Redesigning a two-helix minibinder against an SRPBCC family protein

Target, an SRPBCC family protein from Bacteroidales bacterium: MSTYTRFDSRTAKVNYSPEVVYNFATDIRNFRRFIPSGSFSDIDFRQDSCSFRADYLGTVSVQLSERVIYKKIVFSGNAMMQNDFSITLFLHETPERHSEIKLIFEAEMNPFLKMAASEPLRKFLDTMMDEIENFSGWADINEYNQPL
Starting binder, a 63-residue minibinder: MKKKEKLYKKAVKKLNKKINSAIDKFSSKGGKGSLIFILIALIGTMYSIADEAYKKYKKALKK

In silico complex, binder last:
């Protein structure tokens, strides 16, 4: 029996306003610089979506499916034409006018996969939050990320 | 029941080990900031590895 499995991250604290973080994260082209070299092909980045081909995945697609300005962004994706997943980014402004970021990862997982993958995925999500806290490019929009 | 449960747990443990290996491999290839794409690649890899592991488990049950 397959159900959607949900993983909540810890909160990441970043020294950037929700407006800066939101503006960065809602233009998917800003993530192009982070694609690992040599691992992906047929790469296509657009403002509200991206797609690429990876070993064992076939084609993967991700799109912005929901946004609440400065508060919430939902990225919906599909892998292997059959496996839906989503990543939700929540933003909260601190009294210092910085951001607290929380990620929710959801994916359809049968009990077999859920049992095998839950612990590694939780650890990976914690590592992602560490990277988010150490990222300093939130306000850095360069020329190759210009509007269509 | 007891044989089926043992084989199932063994398959889960093998799959868990393969998933952890895939994470290590992807993490060594990616630079900082690439974790979102590594997560997506990991999701797809997990489905492929899990499908293969499940097929092997089902084959072992037939013996």
């Amino acid at each position: 029996m397959s159900t959607y499995t949900r993983f909540d991250s810890r909160t990441a604290k970043v020294n950037y306003s929700p407006e800066v973080v939101y503006n960065f994260a809602t233009d998917i082209r800003n993530f192009r610089r982070f694609i690992p070299s040599g691992s992906f092909s047929d790469i296509d980045f657009r403002q509200d979506s991206c797609s690429f081909r990876a070993d064992y995945l076939g084609t993967v697609s991700v799109q912005l499916s929901e946004r609440v300005i400065y508060k919430k962004i939902v990225f919906s994706g599909n892998a292997m034409m059959q496996n839906d997943f989503s990543i939700t980014l929540f933003l909260h402004e601190t009294p210092e006018r910085h951001s607290e970021i929380k990620l929710i990862f959801e994916a359809e997982m049968n009990p077999f996969l859920k049992m095998a993958a839950s612990e590694p995925l939780r650890k990976f999500l914690d590592t992602m939050m560490d990277e988010i806290e150490n990222f300093s490019g939130w306000a850095d929009i360069n020329e190759y990320n210009q509007p269509l | 029941m007891k044989k089926k449960e043992k084989l199932y747990k063994k398959a889960v443990k093998k799959l868990n080990k393969k998933i952890n290996s895939a994470i290590d491999k992807f993490s060594s290839k990616g630079g900082k900031g690439s974790l979102i794409f590594i997560l997506i690649a990991l999701i797809g890899t997990m489905y492929s590895i899990a499908d293969e592991a499940y097929k092997k488990y089902k084959k072992a049950l037939k013996k």

The structures and the binding effects described here are all computed: plausible guesses from a prediction model, not laboratory results.

The site on the target is strikingly greasy. Its helical residues between Pro111 and Glu131 present Phe112, Leu113, Met115, Ala116, Pro120, Leu121, Phe124 and Met128. Phe31 and Phe34 add aromatic surface, as do strand residues such as Phe45, Phe52, Phe85 and Phe105. The binder answered with two helices joined by a glycine-rich loop. In its first helix, Tyr8, Val12, Leu15, Asn16 and Ile19 lay along the target's Phe112 to Pro120 stretch. In its second, Phe37 sat among target phenylalanines, Ile40 and Ile43 faced the strands, and Tyr47 hydrogen-bonded through its side chain to the backbone of target Glu108. Each variant below was built on the best design so far and compared with it.

1. Tyr54Trp changed a residue near the end of the binder's second helix, where the tyrosine packed against target Phe112. The swap was expected to enhance affinity, and it was carried forward. Trp54 still packed on Phe112 and gained no new partner, so the contacts alone do not explain the gain. The larger aromatic surface of tryptophan may have helped.

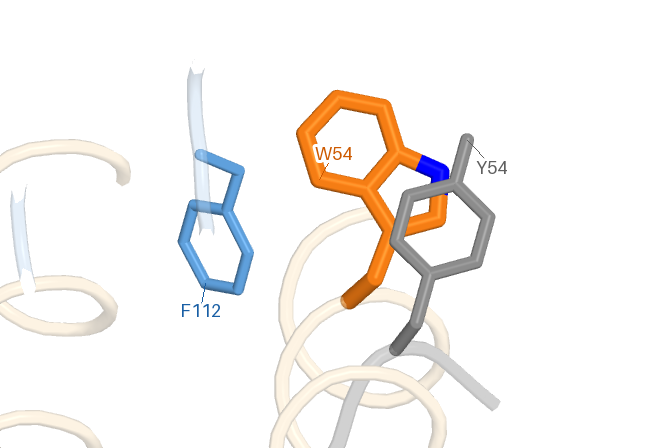
Tyr54Trp beside target Phe112, with the old side chain in gray, the new one in orange and the target in blue. In every panel, a dashed line is a polar contact in that particular model; a bond that most other predictions lack is treated as absent in the text.

2. Phe37Met + Ser48Trp altered two positions on the second helix. Phe37 was surrounded by target Phe31, Phe34, Ile35, Phe40, Phe45 and Phe52, while Ser48 had no steady contact. By the score the pair was level with the best design so far, and it was not kept. Met37 held on to all of those neighbors except Phe40, and Trp48 reached target Leu57. Methionine is also hydrophobic, which may be why the site accepted it, though Trp48 could have masked a small loss.

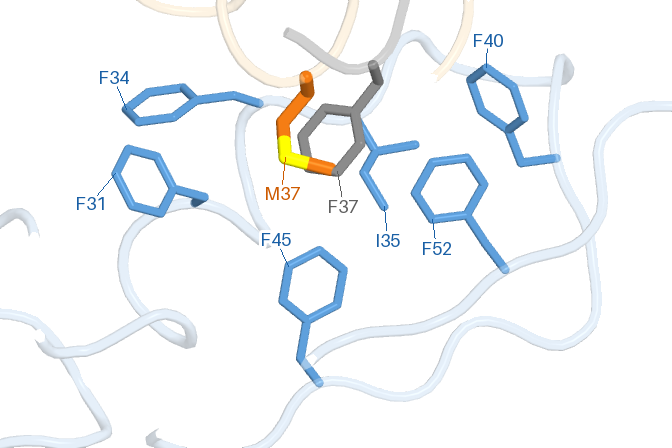
Phe37Met, with target residues Phe31, Phe34, Ile35, Phe40, Phe45 and Phe52.

3. Gly44Pro fell in the middle of the second helix, where the glycine made only marginal contact with target Leu57. This variant was superior by the score and became the best design so far. Pro44 packed on target Leu57, Ala79 and Met80. A plausible reason is that proline supplied hydrophobic surface where glycine had no side chain to offer.

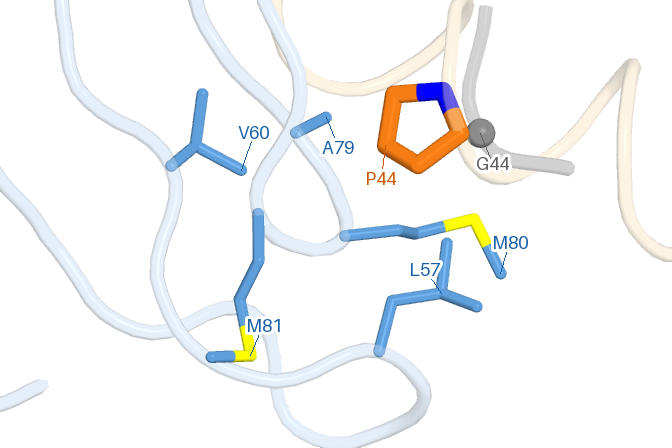
Gly44Pro, with target residues Leu57, Val60, Ala79, Met80 and Met81.

4. Ile19Val + Leu39Ile made one conservative change in each helix. Ile19 packed on target Ala116, Ala117 and Pro120; Leu39 packed on Phe105, Phe124 and Met128. Together the swaps were predicted to reduce affinity greatly, so both were dropped. Val19, one carbon shorter, lost Ala116, whereas Ile39 kept all its partners. So small a change in contacts hardly accounts for so large a drop, and the pair does not show which swap was responsible.

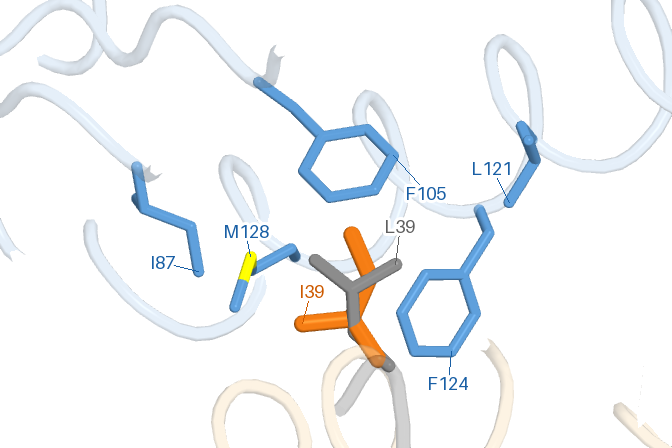
Leu39Ile, with target residues Ile87, Phe105, Leu121, Phe124 and Met128.

5. Leu35Ala + Ile36Phe changed neighbors at the start of the second helix. Leu35 packed on target Phe124, Thr127, Met128 and Glu131, and Ile36 on Met128 alone. The variant was expected to enhance affinity and was carried forward. Ala35 gave up Thr127 but kept Phe124 and Met128, and its backbone now hydrogen-bonded to Glu131. Phe36 reached target Phe31, Phe75, Ile87 and Met128. The broader aromatic ring at 36 may have contributed, but the two effects were not separated.

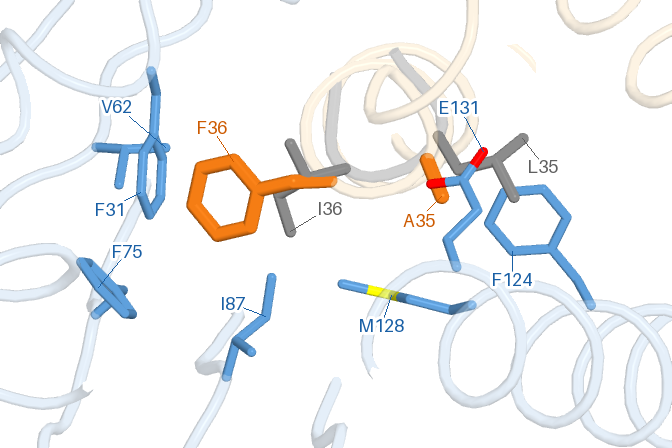
Ile36Phe and Leu35Ala, with target residues Phe31, Val62, Phe75, Ile87, Phe124, Met128 and Glu131.

6. Val12Pro + Gly33His joined a first-helix change to one in the loop. Val12 packed on target Phe112, Met115 and Ala116, while the backbone of Gly33 hydrogen-bonded to Glu131. By the score this variant was far inferior, and neither swap was kept. His33 packed on Phe34, Glu131, Asn134 and Phe135, and its side chain hydrogen-bonded to the backbone of Glu131. Pro12, however, lost Ala116, and the binder's Asn20 and Ile23 both lost Pro120. Proline can disrupt a helix, which may be the cause, although the histidine cannot be cleared.

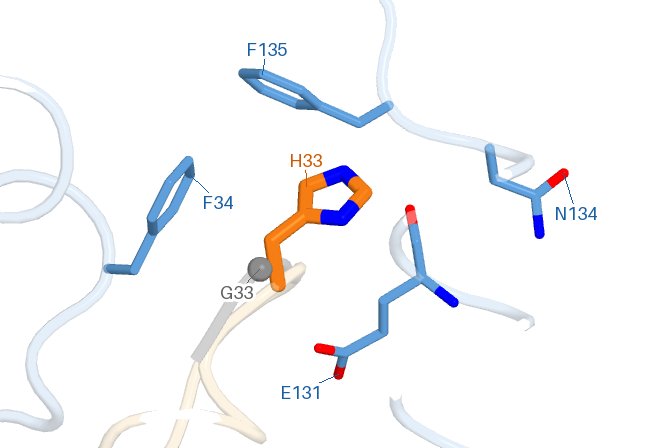
Gly33His, with target residues Phe34, Glu131, Asn134 and Phe135.

7. Tyr8Val + Ile40Met again touched both helices. Tyr8 packed on target Phe112 and Met115; Ile40 packed on the strand residues Phe52, Val60, Val62 and Phe85. A large loss of affinity was predicted, and the best design so far stood. Val8 kept only Phe112. Met40 exchanged Val60 for Ile87 and held its other partners. These modest shifts do not explain the size of the drop, nor do they say which swap caused it.

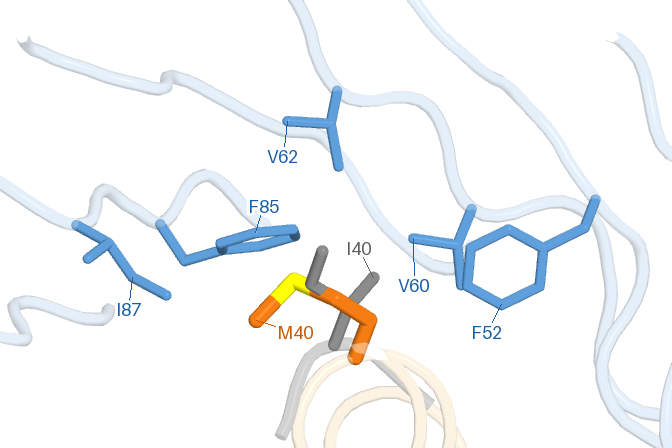
Ile40Met, with target residues Phe52, Val60, Val62, Phe85 and Ile87.

8. Asn16Ser shortened a polar residue in the first helix. The side chain of Asn16 hydrogen-bonded to the backbone of target Ala116 and also packed on that residue. The score hardly moved, and the asparagine stayed. Ser16 made the same hydrogen bond and the same packing contact, so a small polar group probably meets the need here.

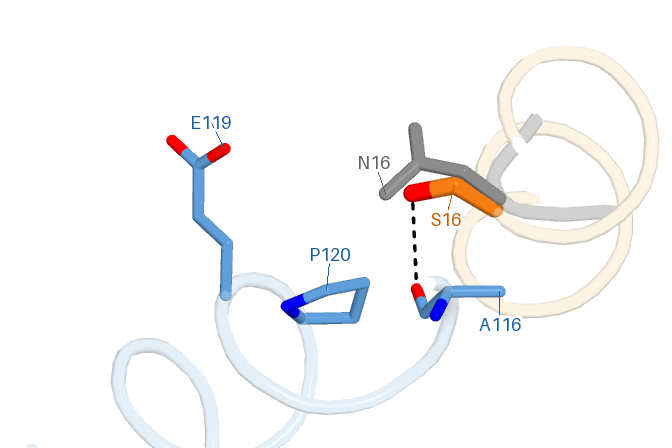
Asn16Ser, with target residues Ala116, Glu119 and Pro120.

9. Ser27Ile + Ile43Val combined a swap at the end of the first helix with one facing the target's strands. Ser27 only grazed target Phe124, while Ile43 packed on Phe85 and Phe105. The result was superior by the score, and both changes were carried forward. Ile27 now packed firmly on Phe124, although the binder's Ile23 let go of that same residue. Val43 kept both phenylalanines. Replacing a polar side chain with a hydrophobic one beside Phe124 is a likely benefit, but the share owed to Val43 is unknown.

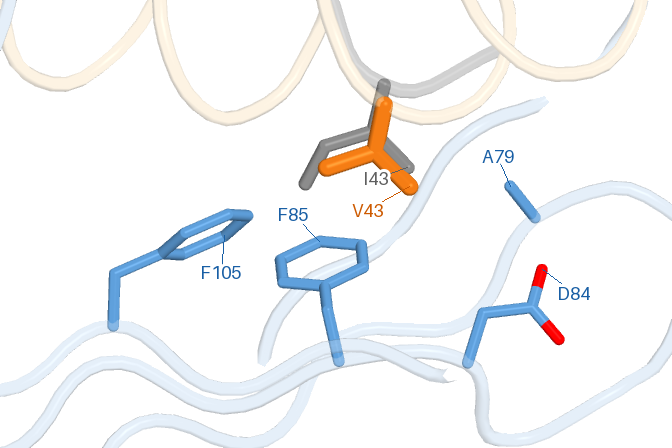
Ile43Val, with target residues Ala79, Asp84, Phe85 and Phe105.

10. Asn16Ser was then modelled in this updated design, where Asn16 still hydrogen-bonded to the backbone of target Ala116 and packed on it. Once more the predicted affinity was about the same, and the swap was not adopted. Ser16 preserved both interactions, and the binder's Ile23 regained its contact with Phe124. As before, the retained hydrogen bond probably explains the tolerance.

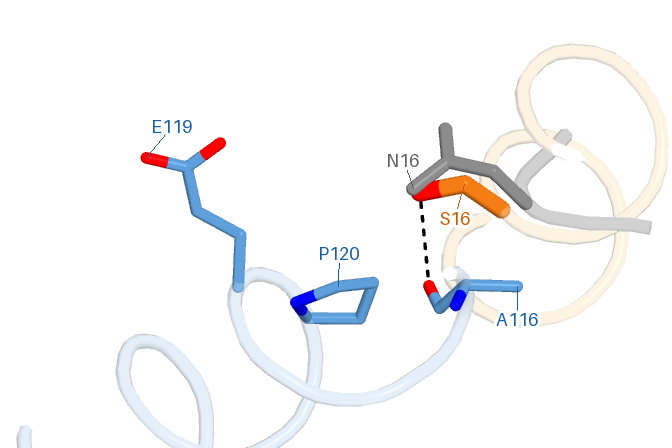
Asn16Ser in the updated design, with target residues Ala116, Glu119 and Pro120.

11. Ile19Asn put a polar amide in place of the isoleucine that packed on target Ala116, Ala117 and Pro120. Affinity was expected to fall sharply, and Ile19 was retained. The model did not settle on a dependable arrangement of the complex, so no contacts can be assigned to Asn19. Placing a polar group against this hydrophobic patch is the probable fault.

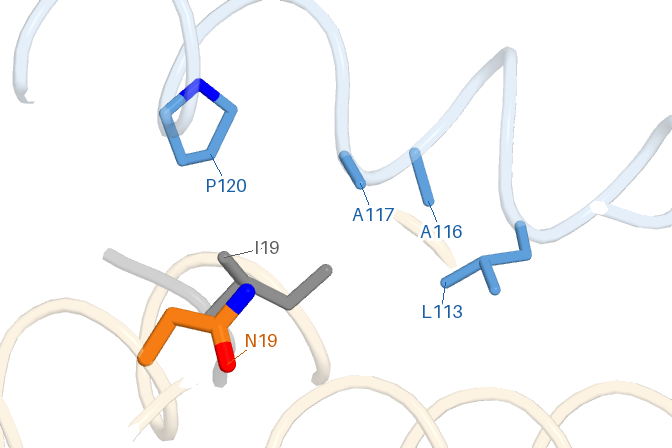
Ile19Asn, with target residues Leu113, Ala116, Ala117 and Pro120.

12. Val12Ala + Met46Pro trimmed one helix and put a proline into the other. Val12 packed on target Phe112, Met115 and Ala116, and Met46 on Leu121. The pair was far inferior by the score and was set aside. Here too the predicted complex was too uncertain for new contacts to be read. Lost hydrophobic bulk may have mattered, but the variant cannot divide the blame between the two positions.

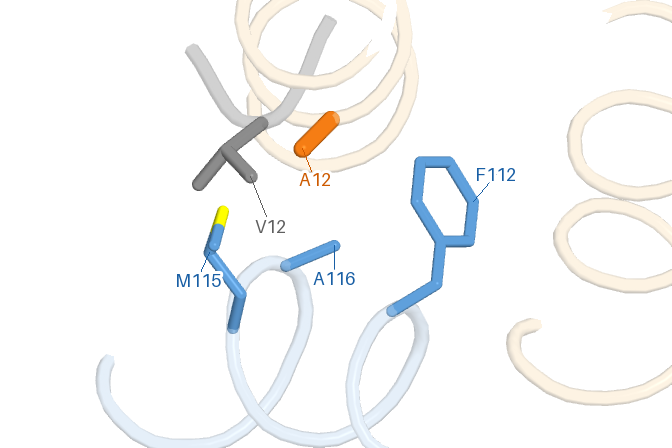
Val12Ala, with target residues Phe112, Met115 and Ala116.

13. Phe37Lys placed a positive charge where the phenylalanine packed on target Phe31, Phe34, Ile35 and Phe45. The swap was predicted to reduce affinity severely, and Phe37 remained. Lys37 touched only Pro36. Elsewhere, the binder's Asn16 and Asn20 formed hydrogen bonds to Glu119, but Phe26 lost Phe40 and Ile27 lost Phe124. A charged side chain is poorly suited to an aromatic, hydrophobic pocket, which probably outweighed the new polar contacts.

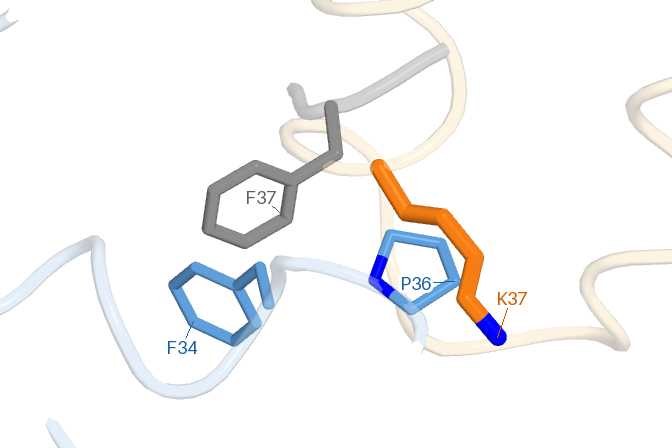
Phe37Lys, with the old binder laid onto the new pose and target residues Phe34 and Pro36 shown.

14. Ala50Ser + Lys58Glu changed two positions late in the second helix. Ala50 packed on target Leu113, and Lys58 had no steady contact. The score showed no real difference, so the best design so far was unchanged. Ser50 still packed on Leu113, and Glu58 remained without a steady partner. Serine is nearly as small as alanine, which fits the flat result.

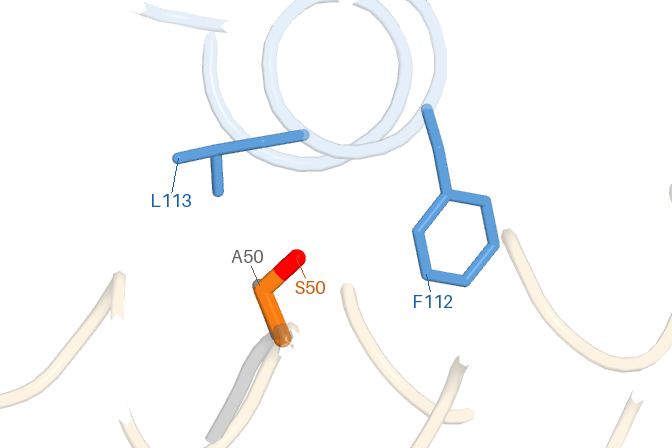
Ala50Ser, with target residues Phe112 and Leu113.

15. Asn16Ser + Gly30Tyr paired the familiar serine with a large aromatic residue in the loop. Asn16 hydrogen-bonded to the backbone of target Ala116 and packed on it, while Gly30 made only slight contact with Pro36. Predicted affinity was essentially unchanged, and neither swap was kept. Ser16 held its interactions, and Tyr30 packed on Pro36, Ser39 and Phe40. In exchange, the backbones of the binder's Gly33 and Ser34 lost their hydrogen bonds to Glu131. Gains and losses may simply have balanced.

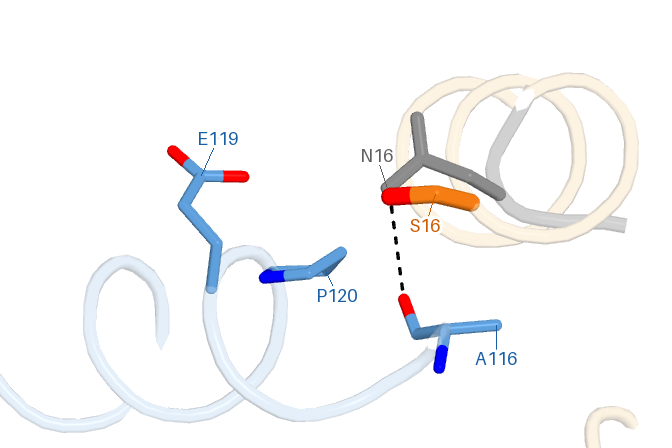
Asn16Ser in the variant that also carried Gly30Tyr, with target residues Ala116, Glu119 and Pro120.

16. Met46Tyr enlarged a second-helix side chain that packed on target Leu121. By the score it was far inferior, and the methionine stayed. Tyr46 touched both Leu113 and Leu121, so the problem was not a lack of contact at this position. But the binder's Leu15 lost Leu113, and the backbone of Ser34 lost its hydrogen bond to Glu131. The bulkier ring may have fitted at the expense of its neighbors.

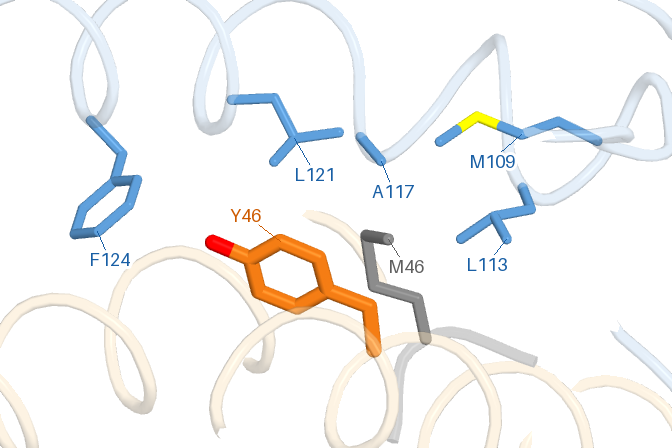
Met46Tyr, with target residues Met109, Leu113, Ala117, Leu121 and Phe124.

17. Tyr8Phe + Tyr47Glu altered a tyrosine in each helix. Tyr8 packed on target Phe112 and Met115. Tyr47 packed on Glu108 and Leu113, and its side chain hydrogen-bonded to the backbone of Glu108. The variant scored about the same, and the tyrosines were retained. Phe8 kept both partners. Glu47 lost the hydrogen bond and came near the like-charged Asp84, yet no clear penalty appeared. The binder's Met46 gained Leu113, which may have offset part of the loss.

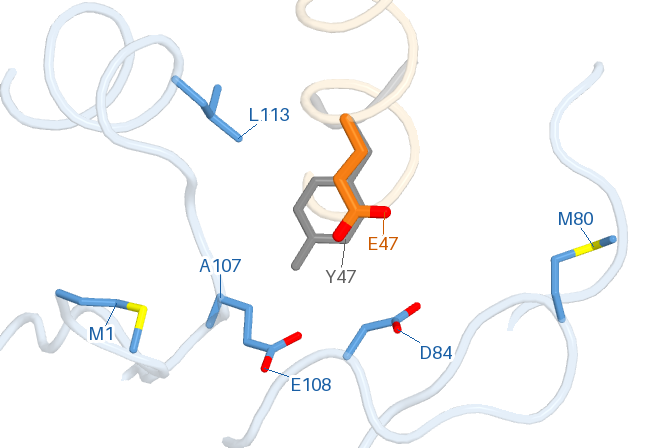
Tyr47Glu, with target residues Met1, Met80, Asp84, Ala107, Glu108 and Leu113.

18. Phe26Tyr + Gly33Asn worked around the loop. Phe26 packed on target Phe40, and the backbone of Gly33 hydrogen-bonded to Glu131. No meaningful change in affinity was predicted, and the best design so far was left alone. Tyr26 kept Phe40. Asn33 kept the backbone hydrogen bond and added packing on Phe34, Glu131 and Phe135. That extra contact brought no visible benefit, and the contacts do not show why.

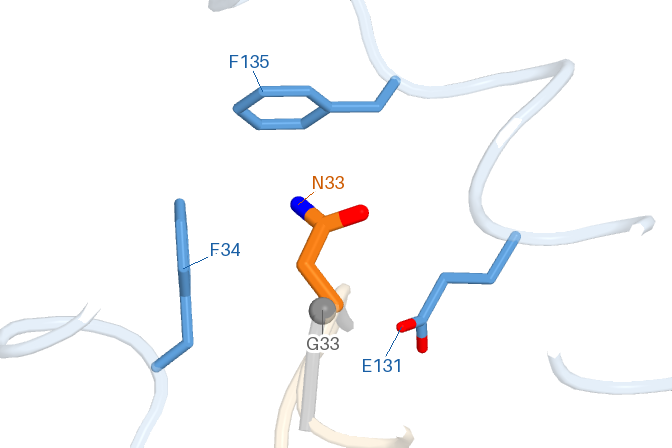
Gly33Asn, with target residues Phe34, Glu131 and Phe135.

19. Tyr8Ala + Tyr47His returned to the two tyrosines, Tyr8 on target Phe112 and Met115, and Tyr47 on Glu108 and Leu113 with its hydrogen bond to the Glu108 backbone. The score again stayed level, and neither swap was adopted. Ala8 had no steady contact at all. His47 kept the hydrogen bond and packed on Asn83 and Leu113. The tolerance at 47 may reflect that preserved bond, although Glu47 had managed without it.

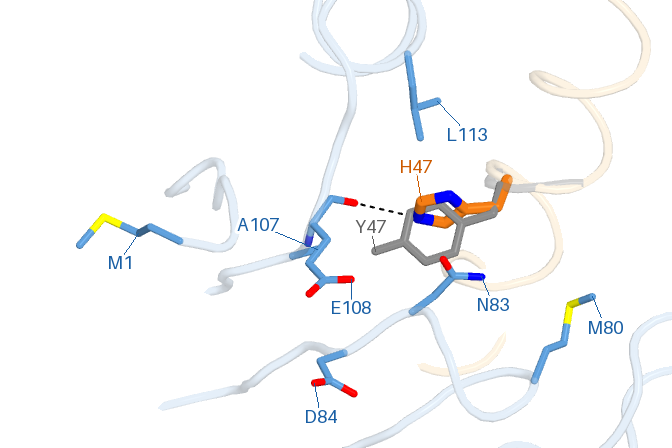
Tyr47His, with target residues Met1, Met80, Asn83, Asp84, Ala107, Glu108 and Leu113.

The best design overall was therefore the one reached with Ser27Ile + Ile43Val, which also carried Tyr54Trp, Gly44Pro and Leu35Ala + Ile36Phe. It was far superior to the starting binder by the score, with a confidently predicted interface.

Final design: MKKKEKLYKKAVKKLNKKINSAIDKFISKGGKGSAFFILIALVPTMYSIADEAWKKYKKALKK

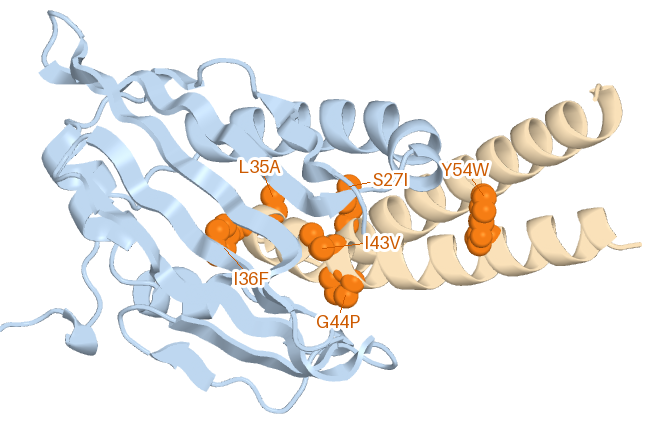
The whole final complex, with the target in pale blue, the binder in pale orange and the side chains that differ from the start as orange spheres.

What this target wants, as far as the predictions go, is a binder with two well-packed hydrophobic helices. On the first, they favor isoleucine at 19, against target Ala116, Ala117 and Pro120: asparagine alone was very costly, and valine was part of a costly pair. Valine at 12 also looks worth keeping, though both of its replacements were tested alongside other swaps. Position 16 needs only a small polar side chain that can reach the Ala116 backbone. Position 8 seems forgiving, since phenylalanine and alanine both passed in pairs; valine failed only in company with Ile40Met.

On the second helix, position 37 calls for a hydrophobic side chain among the target's phenylalanines. Methionine was tolerated in a pair, while lysine was not tolerated. Proline at 44 and tryptophan at 54 were each favored on their own. Phenylalanine at 36 with alanine at 35, and isoleucine at 27 with valine at 43, were favored only as pairs. Methionine suits position 46 better than tyrosine does, and position 47 accepted several polar side chains.

The main things to avoid are charge in the phenylalanine pocket, polarity at position 19 and extra bulk at 46. Proline deserves caution at 12 and 46, where it appeared in poor pairs, even though it was welcome at 44. Finally, new contacts are no guarantee: several variants gained them without any predicted improvement.